# A nanobody against the molybdopterin synthase sulfur carrier subunit

Our starting design is a nanobody that sits against a bacterial molybdopterin synthase sulfur carrier subunit, using all three CDR loops and some framework. The structures and binding effects that follow may be plausible, but all are computed, and none is measured.

Target: MMSKIRTTIKFFASMKDAIGERERTVLLPEGSNVDYILKDLKNQYPKLAKMIDCSFIALNEEYALKHTLLKEGDSLAIIPPVSGG

Starting nanobody: QVQLVESGGGLVQAGGSLRLSCAASGRITSSDILAWFRQAPGKEREFVAAVAGNGYAKYADSVKGRFTISRDNAKNTVFLQMNSLKPEDTAVYYCAALVFPGGYDDGRIAFYWGQGTQVTVSS

Predicted structure:
Amino acid sequence: MMSKIRTTIKFFASMKDAIGERERTVLLPEGSNVDYILKDLKNQYPKLAKMIDCSFIALNEEYALKHTLLKEGDSLAIIPPVSGG
Amino acid sequence: QVQLVESGGGLVQAGGSLRLSCAASGRITSSDILAWFRQAPGKEREFVAAVAGNGYAKYADSVKGRFTISRDNAKNTVFLQMNSLKPEDTAVYYCAALVFPGGYDDGRIAFYWGQGTQVTVSS
């Protein structure tokens, strides 16, 4: 049985509007990285793929790279470089 | 409040280079994102490049490999080095600051915009 970790995803601006959620808690396999979440979101919302690719990722309020490993209780913000209007 | 002033625009022949600068005044921190957008006649304003306080940068596909964004956090200045310019790069280029009024808790981004600087690329 593989261990799971809990991560909170926070959506900003037009990303929040498009998904319809301010935040979401997900259970991920231990060893998942930021890129795992981004790929999963692009699969769920293919029309947002370009927005996601251009987005900045803040992990626990610090800007992070795609290969950064996730830990139990991490908070991940997805910040698109677009206005919400 | 934040004020942004662009400079460095002008007329250049295709294949040439320009360097845009944007000086930010007011309160900008390393948590804020500095960016360039552009608007060509008859088109919507579009994202060009953005840079976070740690230097991590994002680019639109149309400019990757030709444009480089950078920032000087001590001077609150952002730059756009534009190489291999094409006529389709002709636009008004706007500096922007993306700030987070509620931090990361409420999902809001506030935008501050410069007045724009014209870049014209002739064939």

Numbering runs sequentially along each chain, with no antibody scheme. The binder's CDR1 and CDR2 gather around target Phe56, on a strand, and target Tyr63, in a loop. CDR3 covers target Phe12 and Ile79 and reaches target Pro81 and Val82. Salt bridges join binder Asp61 to target Lys50 and binder Asp105 to target Lys10.

Each trial makes substitutions in the best design so far and is compared with it.

## Around target Phe56 and Tyr63

Trial 1 is p.Ser31Asp + p.Gly53Ala, and the predicted effect is strongly negative. In the starting binder, CDR1's Ser31 makes a backbone hydrogen bond to target Tyr63, which CDR2's Gly53 only grazes. The variant cannot be placed reliably, so we can only guess that added charge or lost backbone freedom is responsible.

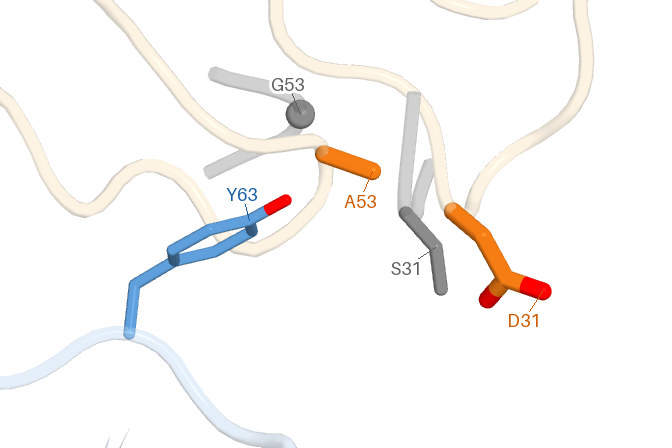
The substitutions p.Ser31Asp + p.Gly53Ala near target Tyr63, with old side chains gray, new ones orange and target residues blue. Only one of the repeated predictions is pictured each time, with dashes for its possible hydrogen bonds; the text goes by what most predictions agree on, which may be fewer bonds.

Trial 2, p.Lys58Tyr + p.Phe100Arg, is predicted to impair binding severely. Binder Lys58, in CDR2, hydrogen-bonds to the backbone of target Asp53 and Ser55, while binder Phe100, in CDR3, lies against target Phe12 and Ile79. The variant binds in a different predicted pose, with its tyrosine against target Tyr63 and Leu65 and its arginine bonded to the backbone of target Glu61. Plausibly, two anchors have gone at once.

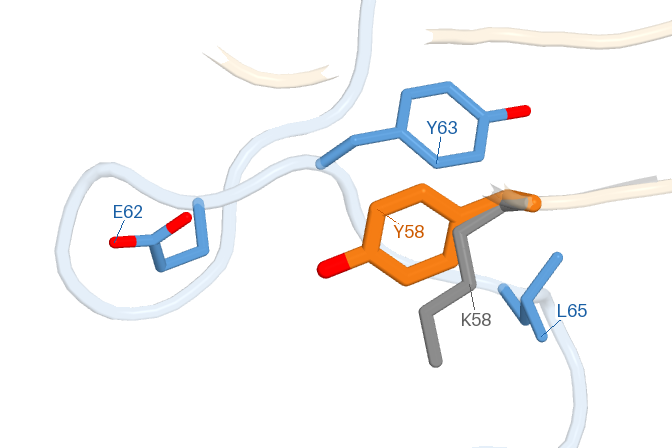
The substitution p.Lys58Tyr with target Glu62, Tyr63 and Leu65, the old binder laid onto the new pose.

With p.Ala50Pro + p.Asn54Pro, trial 3, the modelled interaction gets much weaker. Both sites are in CDR2, where Ala50 rests against target Phe56 and Asn54 brushes target Tyr63. No trustworthy pose emerges. Proline restricts the backbone and lacks an amide hydrogen, so it may distort this loop.

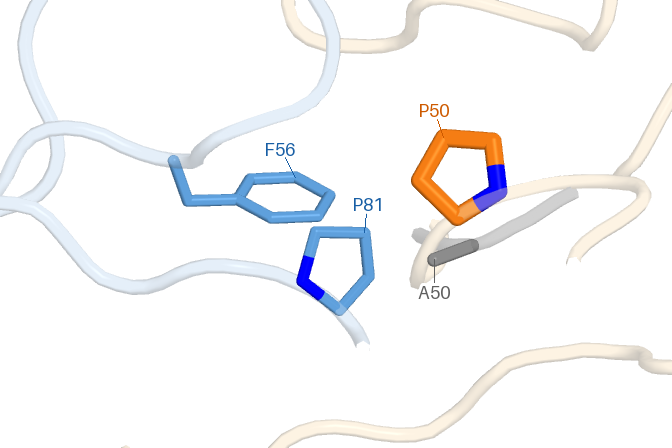
The substitution p.Ala50Pro with target Phe56 and Pro81, the variant laid onto the earlier pose.

Trial 4, p.Ala50Tyr + p.Ile109Tyr, is predicted to be very harmful. Rings replace the binder's methyl group against target Phe56 and its CDR3 isoleucine against target Phe12 and Ala13. The placement becomes uncertain, perhaps because one ring or both cannot fit.

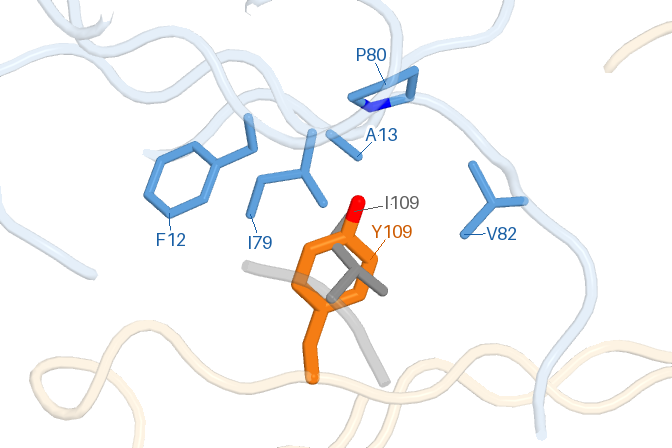
The substitution p.Ile109Tyr among target Phe12, Ala13, Ile79 and Val82.

## CDR3 and the neighbouring CDR1 and CDR2 contacts

In trial 5, p.Leu98Thr + p.Gly103Asp, the predicted effect is negative. Binder Leu98 leans on target Pro81, whereas threonine hydrogen-bonds to that residue's backbone. Binder position 103 goes from skimming target Phe12 to skimming target Glu61, a like charge for the aspartate. Some packing appears elsewhere, but the salt bridge to target Lys50 and the backbone bond from binder Gly107 to target Ala13 disappear. The gains apparently do not cover the losses.

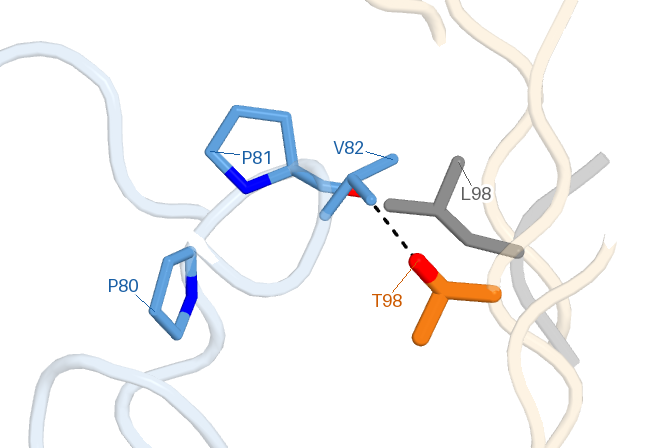
The substitution p.Leu98Thr beside target Pro80, Pro81 and Val82.

Trial 6, p.Ala52Phe + p.Asp105Tyr, is predicted to impair binding greatly. The binder's small Ala52, in CDR2, touches both target Phe56 and Tyr63, and its Asp105 pairs with target Lys10. With no dependable pose, crowding and the removed charge are both possible causes.

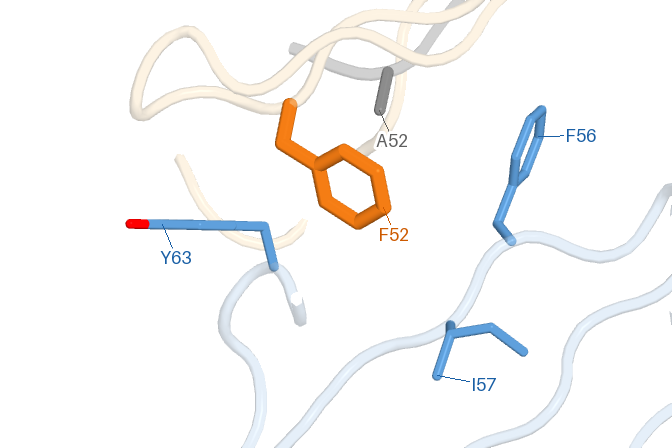
The substitution p.Ala52Phe near target Phe56, Ile57 and Tyr63.

For trial 7, p.Ile33Trp + p.Ala50Phe, the modelled interaction gets far weaker. Both original binder residues meet target Phe56, and Ile33, in CDR1, also meets target Tyr63. The variant finds no convincing position, which suggests that this already covered surface has little room for large rings.

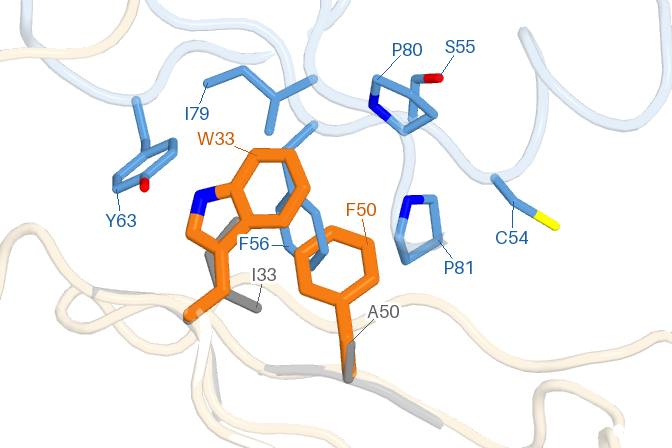
The substitutions p.Ile33Trp + p.Ala50Phe around target Phe56, Tyr63 and Pro81, the variant laid onto the earlier pose.

Trial 8, p.Lys58Met + p.Pro101Leu, is predicted to be harmful. Methionine keeps the lysine's contact with target Cys54 and Phe56, but has no amino group to bond to the target's backbone. Binder position 101 makes no lasting contact either way, although binder Ile109 loses target Ala13. The missing hydrogen bonds may matter, as may a looser CDR3.

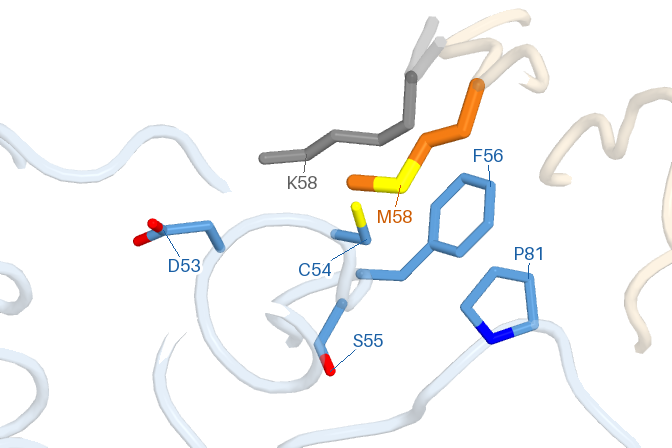
The substitution p.Lys58Met beside target Asp53, Cys54, Ser55 and Phe56.

The predicted effect of trial 9, p.Ser31Asn + p.Ala110Tyr, is negative. The binder's new CDR3 tyrosine reaches target Val82, where alanine had no steady contact. However, its Asn31 loses the bond to target Tyr63, and its Gly107 and Ile109 both let go of target Ala13. The added contact seems to come with a poorer overall fit. The starting design remains the best design so far.

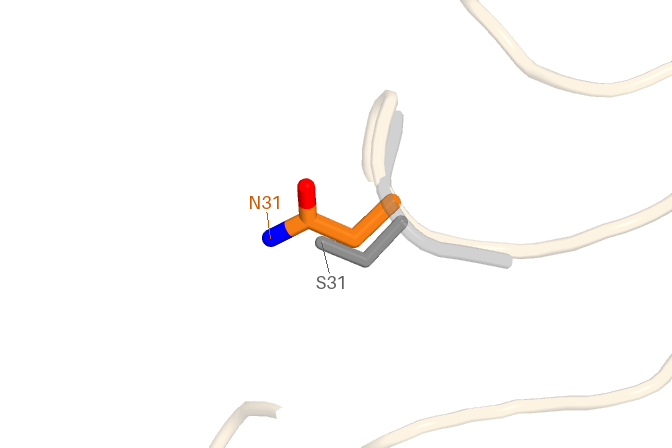
The substitution p.Ser31Asn, the old binder laid onto the new pose, with no target residue close enough to draw.

## The target's Phe12 loop and Tyr63 loop

Trial 10, p.Tyr56Phe + p.Gly107Asp, is predicted to be harmless, with no real gain. The binder's CDR2 ring shifts from target Phe56 and Leu65 to target Tyr63, Ala64 and Leu65. Binder Asp107 keeps the backbone bond to target Ala13, touches target Phe12 and forms a salt bridge with target Lys16. Both original salt bridges vanish, as does the bond to target Ser55, so the changes may cancel. Neither substitution is kept.

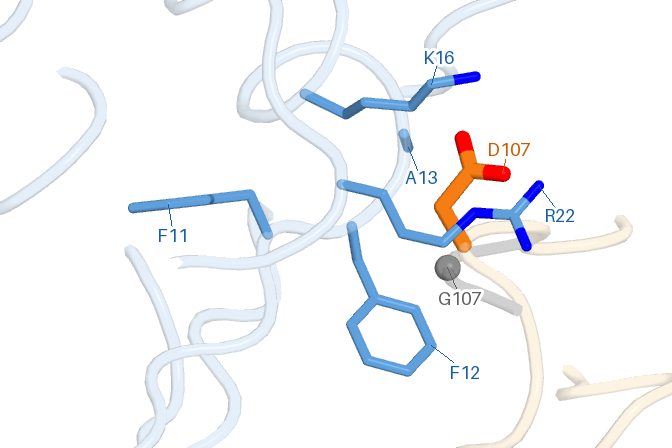
The substitution p.Gly107Asp among target Phe12, Ala13, Lys16 and Arg22.

In trial 11, p.Tyr104Met + p.Gly107Ser, the predicted effect is positive. At CDR3 position 104, methionine retains the tyrosine's contacts with target Ala58, Glu61 and Ile79, gives up target Phe12 and Ala77, and adds target Tyr63. Binder Ser107 preserves the bond to target Ala13, lies against target Phe12 and Arg22, and hydrogen-bonds to target Lys16. Meanwhile, binder Tyr56 trades target Phe56 for target Tyr63 and Ala64.

A flexible chain at 104 and a side chain at 107 may fit this surface better, even though binder Asp105 now approaches the like charge of target Glu61. Both substitutions are carried forward in the new best design so far.

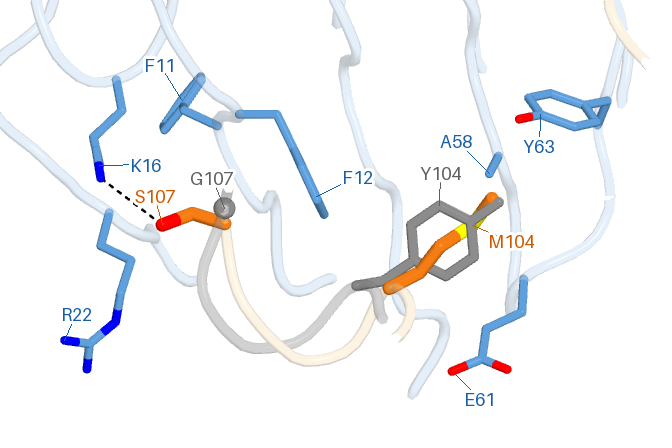
The substitutions p.Tyr104Met + p.Gly107Ser with target Phe12, Lys16, Arg22, Ala58, Glu61 and Tyr63.

## CDR2 and target residues 56 to 65

Trial 12, p.Asn54Gly + p.Tyr56Asn, is predicted to impair binding. Binder Tyr56 spans target Tyr63, Ala64 and Leu65. In the variant's altered pose, the asparagine merely grazes target Glu62, and binder position 54 loses its faint contact with target Tyr63. A short polar side chain probably covers this nonpolar patch poorly.

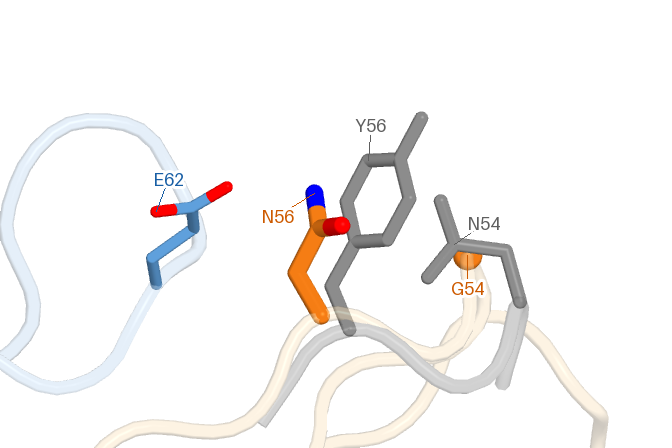
The substitutions p.Asn54Gly + p.Tyr56Asn near target Glu62, the old binder laid onto the new pose.

With trial 13, p.Ala50Ser + p.Val51Ser, the modelled interaction gets much weaker. Locally little changes: binder position 50 still rests against target Phe56, and 51 still brushes it. Yet CDR3 loses contacts with target Pro81, Ile79 and Ala13. The serines might unsettle the binder's own packing, but their contacts do not explain the outcome.

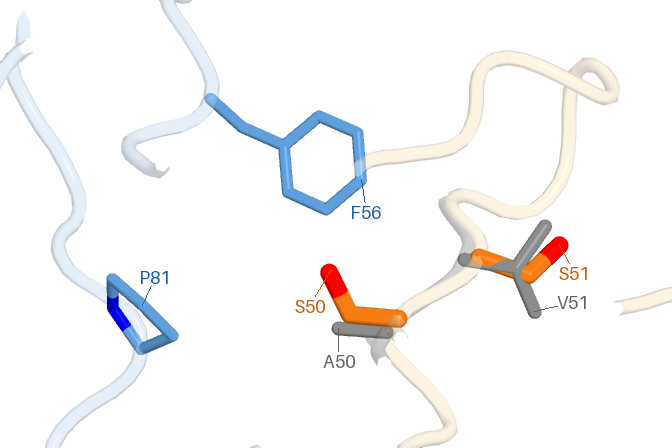
The substitutions p.Ala50Ser + p.Val51Ser near target Phe56 and Pro81.

## Around target Phe12 and Ile79

Trial 14, p.Ser31Asn + p.Ser107Gly, is predicted to be highly harmful. This time binder Asn31 keeps the backbone bond to target Tyr63. Binder Gly107, however, loses the bonds to target Ala13 and Lys16 and scarcely reaches target Phe12 and Arg22. This supports having a side chain at 107, although the asparagine may share the cost.

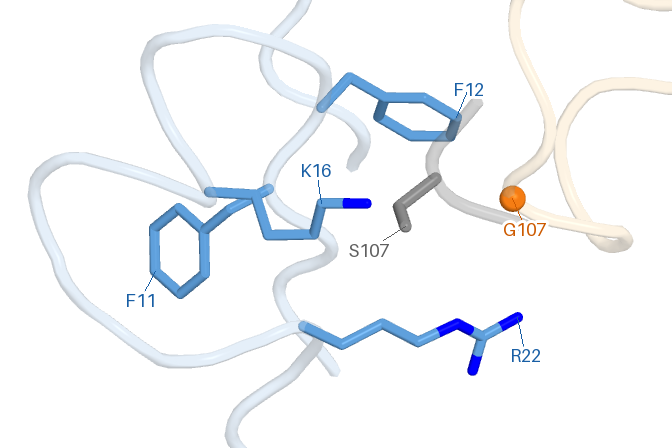
The substitution p.Ser107Gly beside target Phe12, Lys16 and Arg22.

Trial 15, p.Ser30Asp + p.Phe100Tyr, has a strongly negative predicted effect. CDR1 position 30 stays at the fringe of target Tyr63, and binder Tyr100 still meets target Phe12 and Ile79. Elsewhere, binder Met104 loses target Ile79, and binder Ser107 and Ile109 lose target Ala13. The added hydroxyl may disturb CDR3, but we cannot separate it from the added charge.

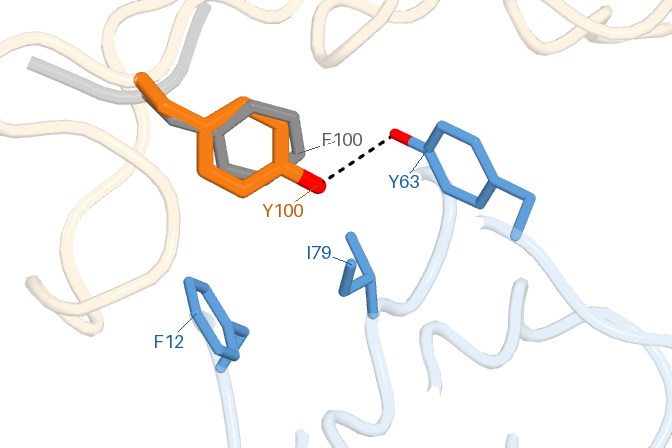
The substitution p.Phe100Tyr with target Phe12, Tyr63 and Ile79.

In trial 16, p.Phe100Tyr + p.Met104Tyr, the modelled interaction gets weaker. Binder Tyr100 holds target Ile79 but loses target Phe12, while the restored Tyr104 regains target Phe12 and gives up target Tyr63. The rings may compete for space. The design from trial 11 remains the best design so far.

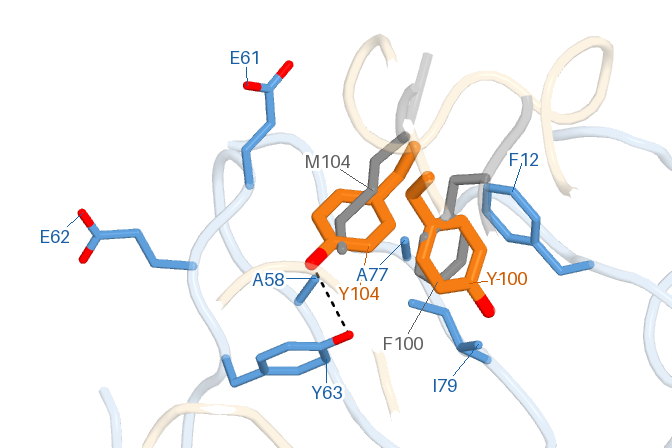
The substitutions p.Phe100Tyr + p.Met104Tyr among target Phe12, Ala58, Glu61 and Ile79.

Trial 17, p.Tyr56Ile + p.Ser107Leu, is predicted to improve binding. Binder Ile56 keeps the tyrosine's contacts with target Tyr63, Ala64 and Leu65 and adds target Phe56, while binder Asn54 gains a hydrogen bond to the backbone of target Tyr63. Binder Leu107 gives up the bond to target Lys16, but keeps the one to target Ala13 and nestles against target Lys10, Phe12 and Arg22.

Lysine and arginine have long hydrocarbon stems, which can suit a leucine. Fuller nonpolar contact at either site could explain the gain, and both substitutions are kept.

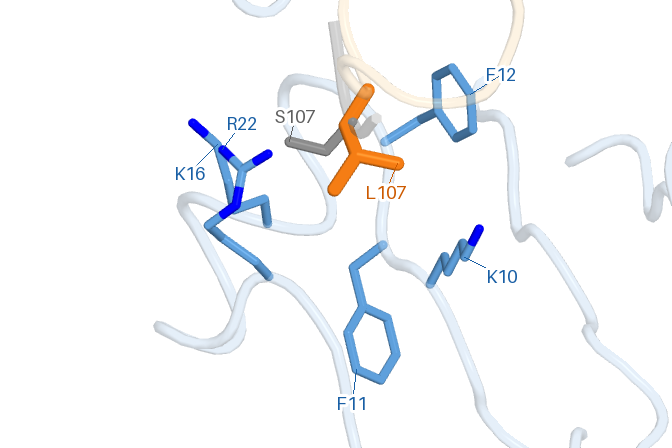
The substitution p.Ser107Leu among target Lys10, Phe12, Lys16 and Arg22.

## The assembled interface

The best design overall comes from trial 17 and carries p.Tyr56Ile + p.Tyr104Met + p.Gly107Leu relative to the start. It is predicted to bind better than the starting design, with moderate confidence in the modelled interface.

Its sequence is: QVQLVESGGGLVQAGGSLRLSCAASGRITSSDILAWFRQAPGKEREFVAAVAGNGIAKYADSVKGRFTISRDNAKNTVFLQMNSLKPEDTAVYYCAALVFPGGMDDLRIAFYWGQGTQVTVSS

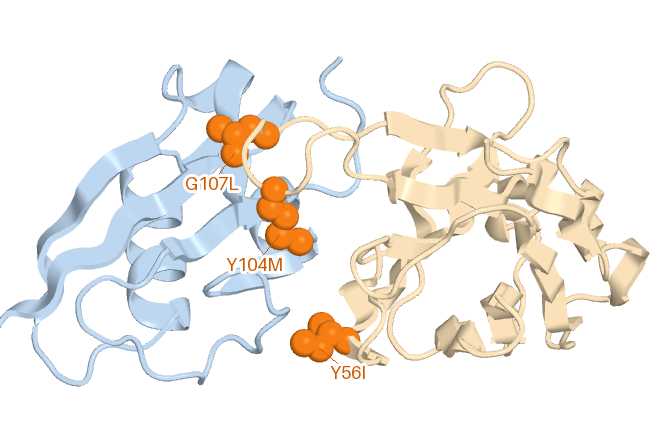
The whole final complex, with the target pale blue, the binder pale orange and side chains that differ from the start as orange spheres.

## What this target wants from a binder

Substitutions always come in pairs here, so preferences at single positions are inferences.

Around target Phe56 and Tyr63, the predictions favor compact, nonpolar binder residues: Ile33, Ala50 and Ala52, with Ile56 extending to target Leu65. They also favor keeping binder Ser31 and Asn54 beside target Tyr63, and binder Lys58 as a hydrogen-bond donor to the target's backbone.

Around target Phe12 and Ile79, they favor a hydrophobic CDR3 built from Phe100, Met104, Leu107 and Ile109, with the backbone bond from binder position 107 to target Ala13 intact. Binder Asp105 supplies the charge that pairs with target Lys10, while binder Phe47 and Phe111 cover target Pro81 and Val82.

The predictions disfavor variants with large rings at binder positions 33, 50 or 52, prolines in CDR2, aspartate at 30 or 31, or a short polar residue at 56. They also argue against adding a hydroxyl or charge at 100, or accepting a new contact that comes with a looser hold on target Ala13.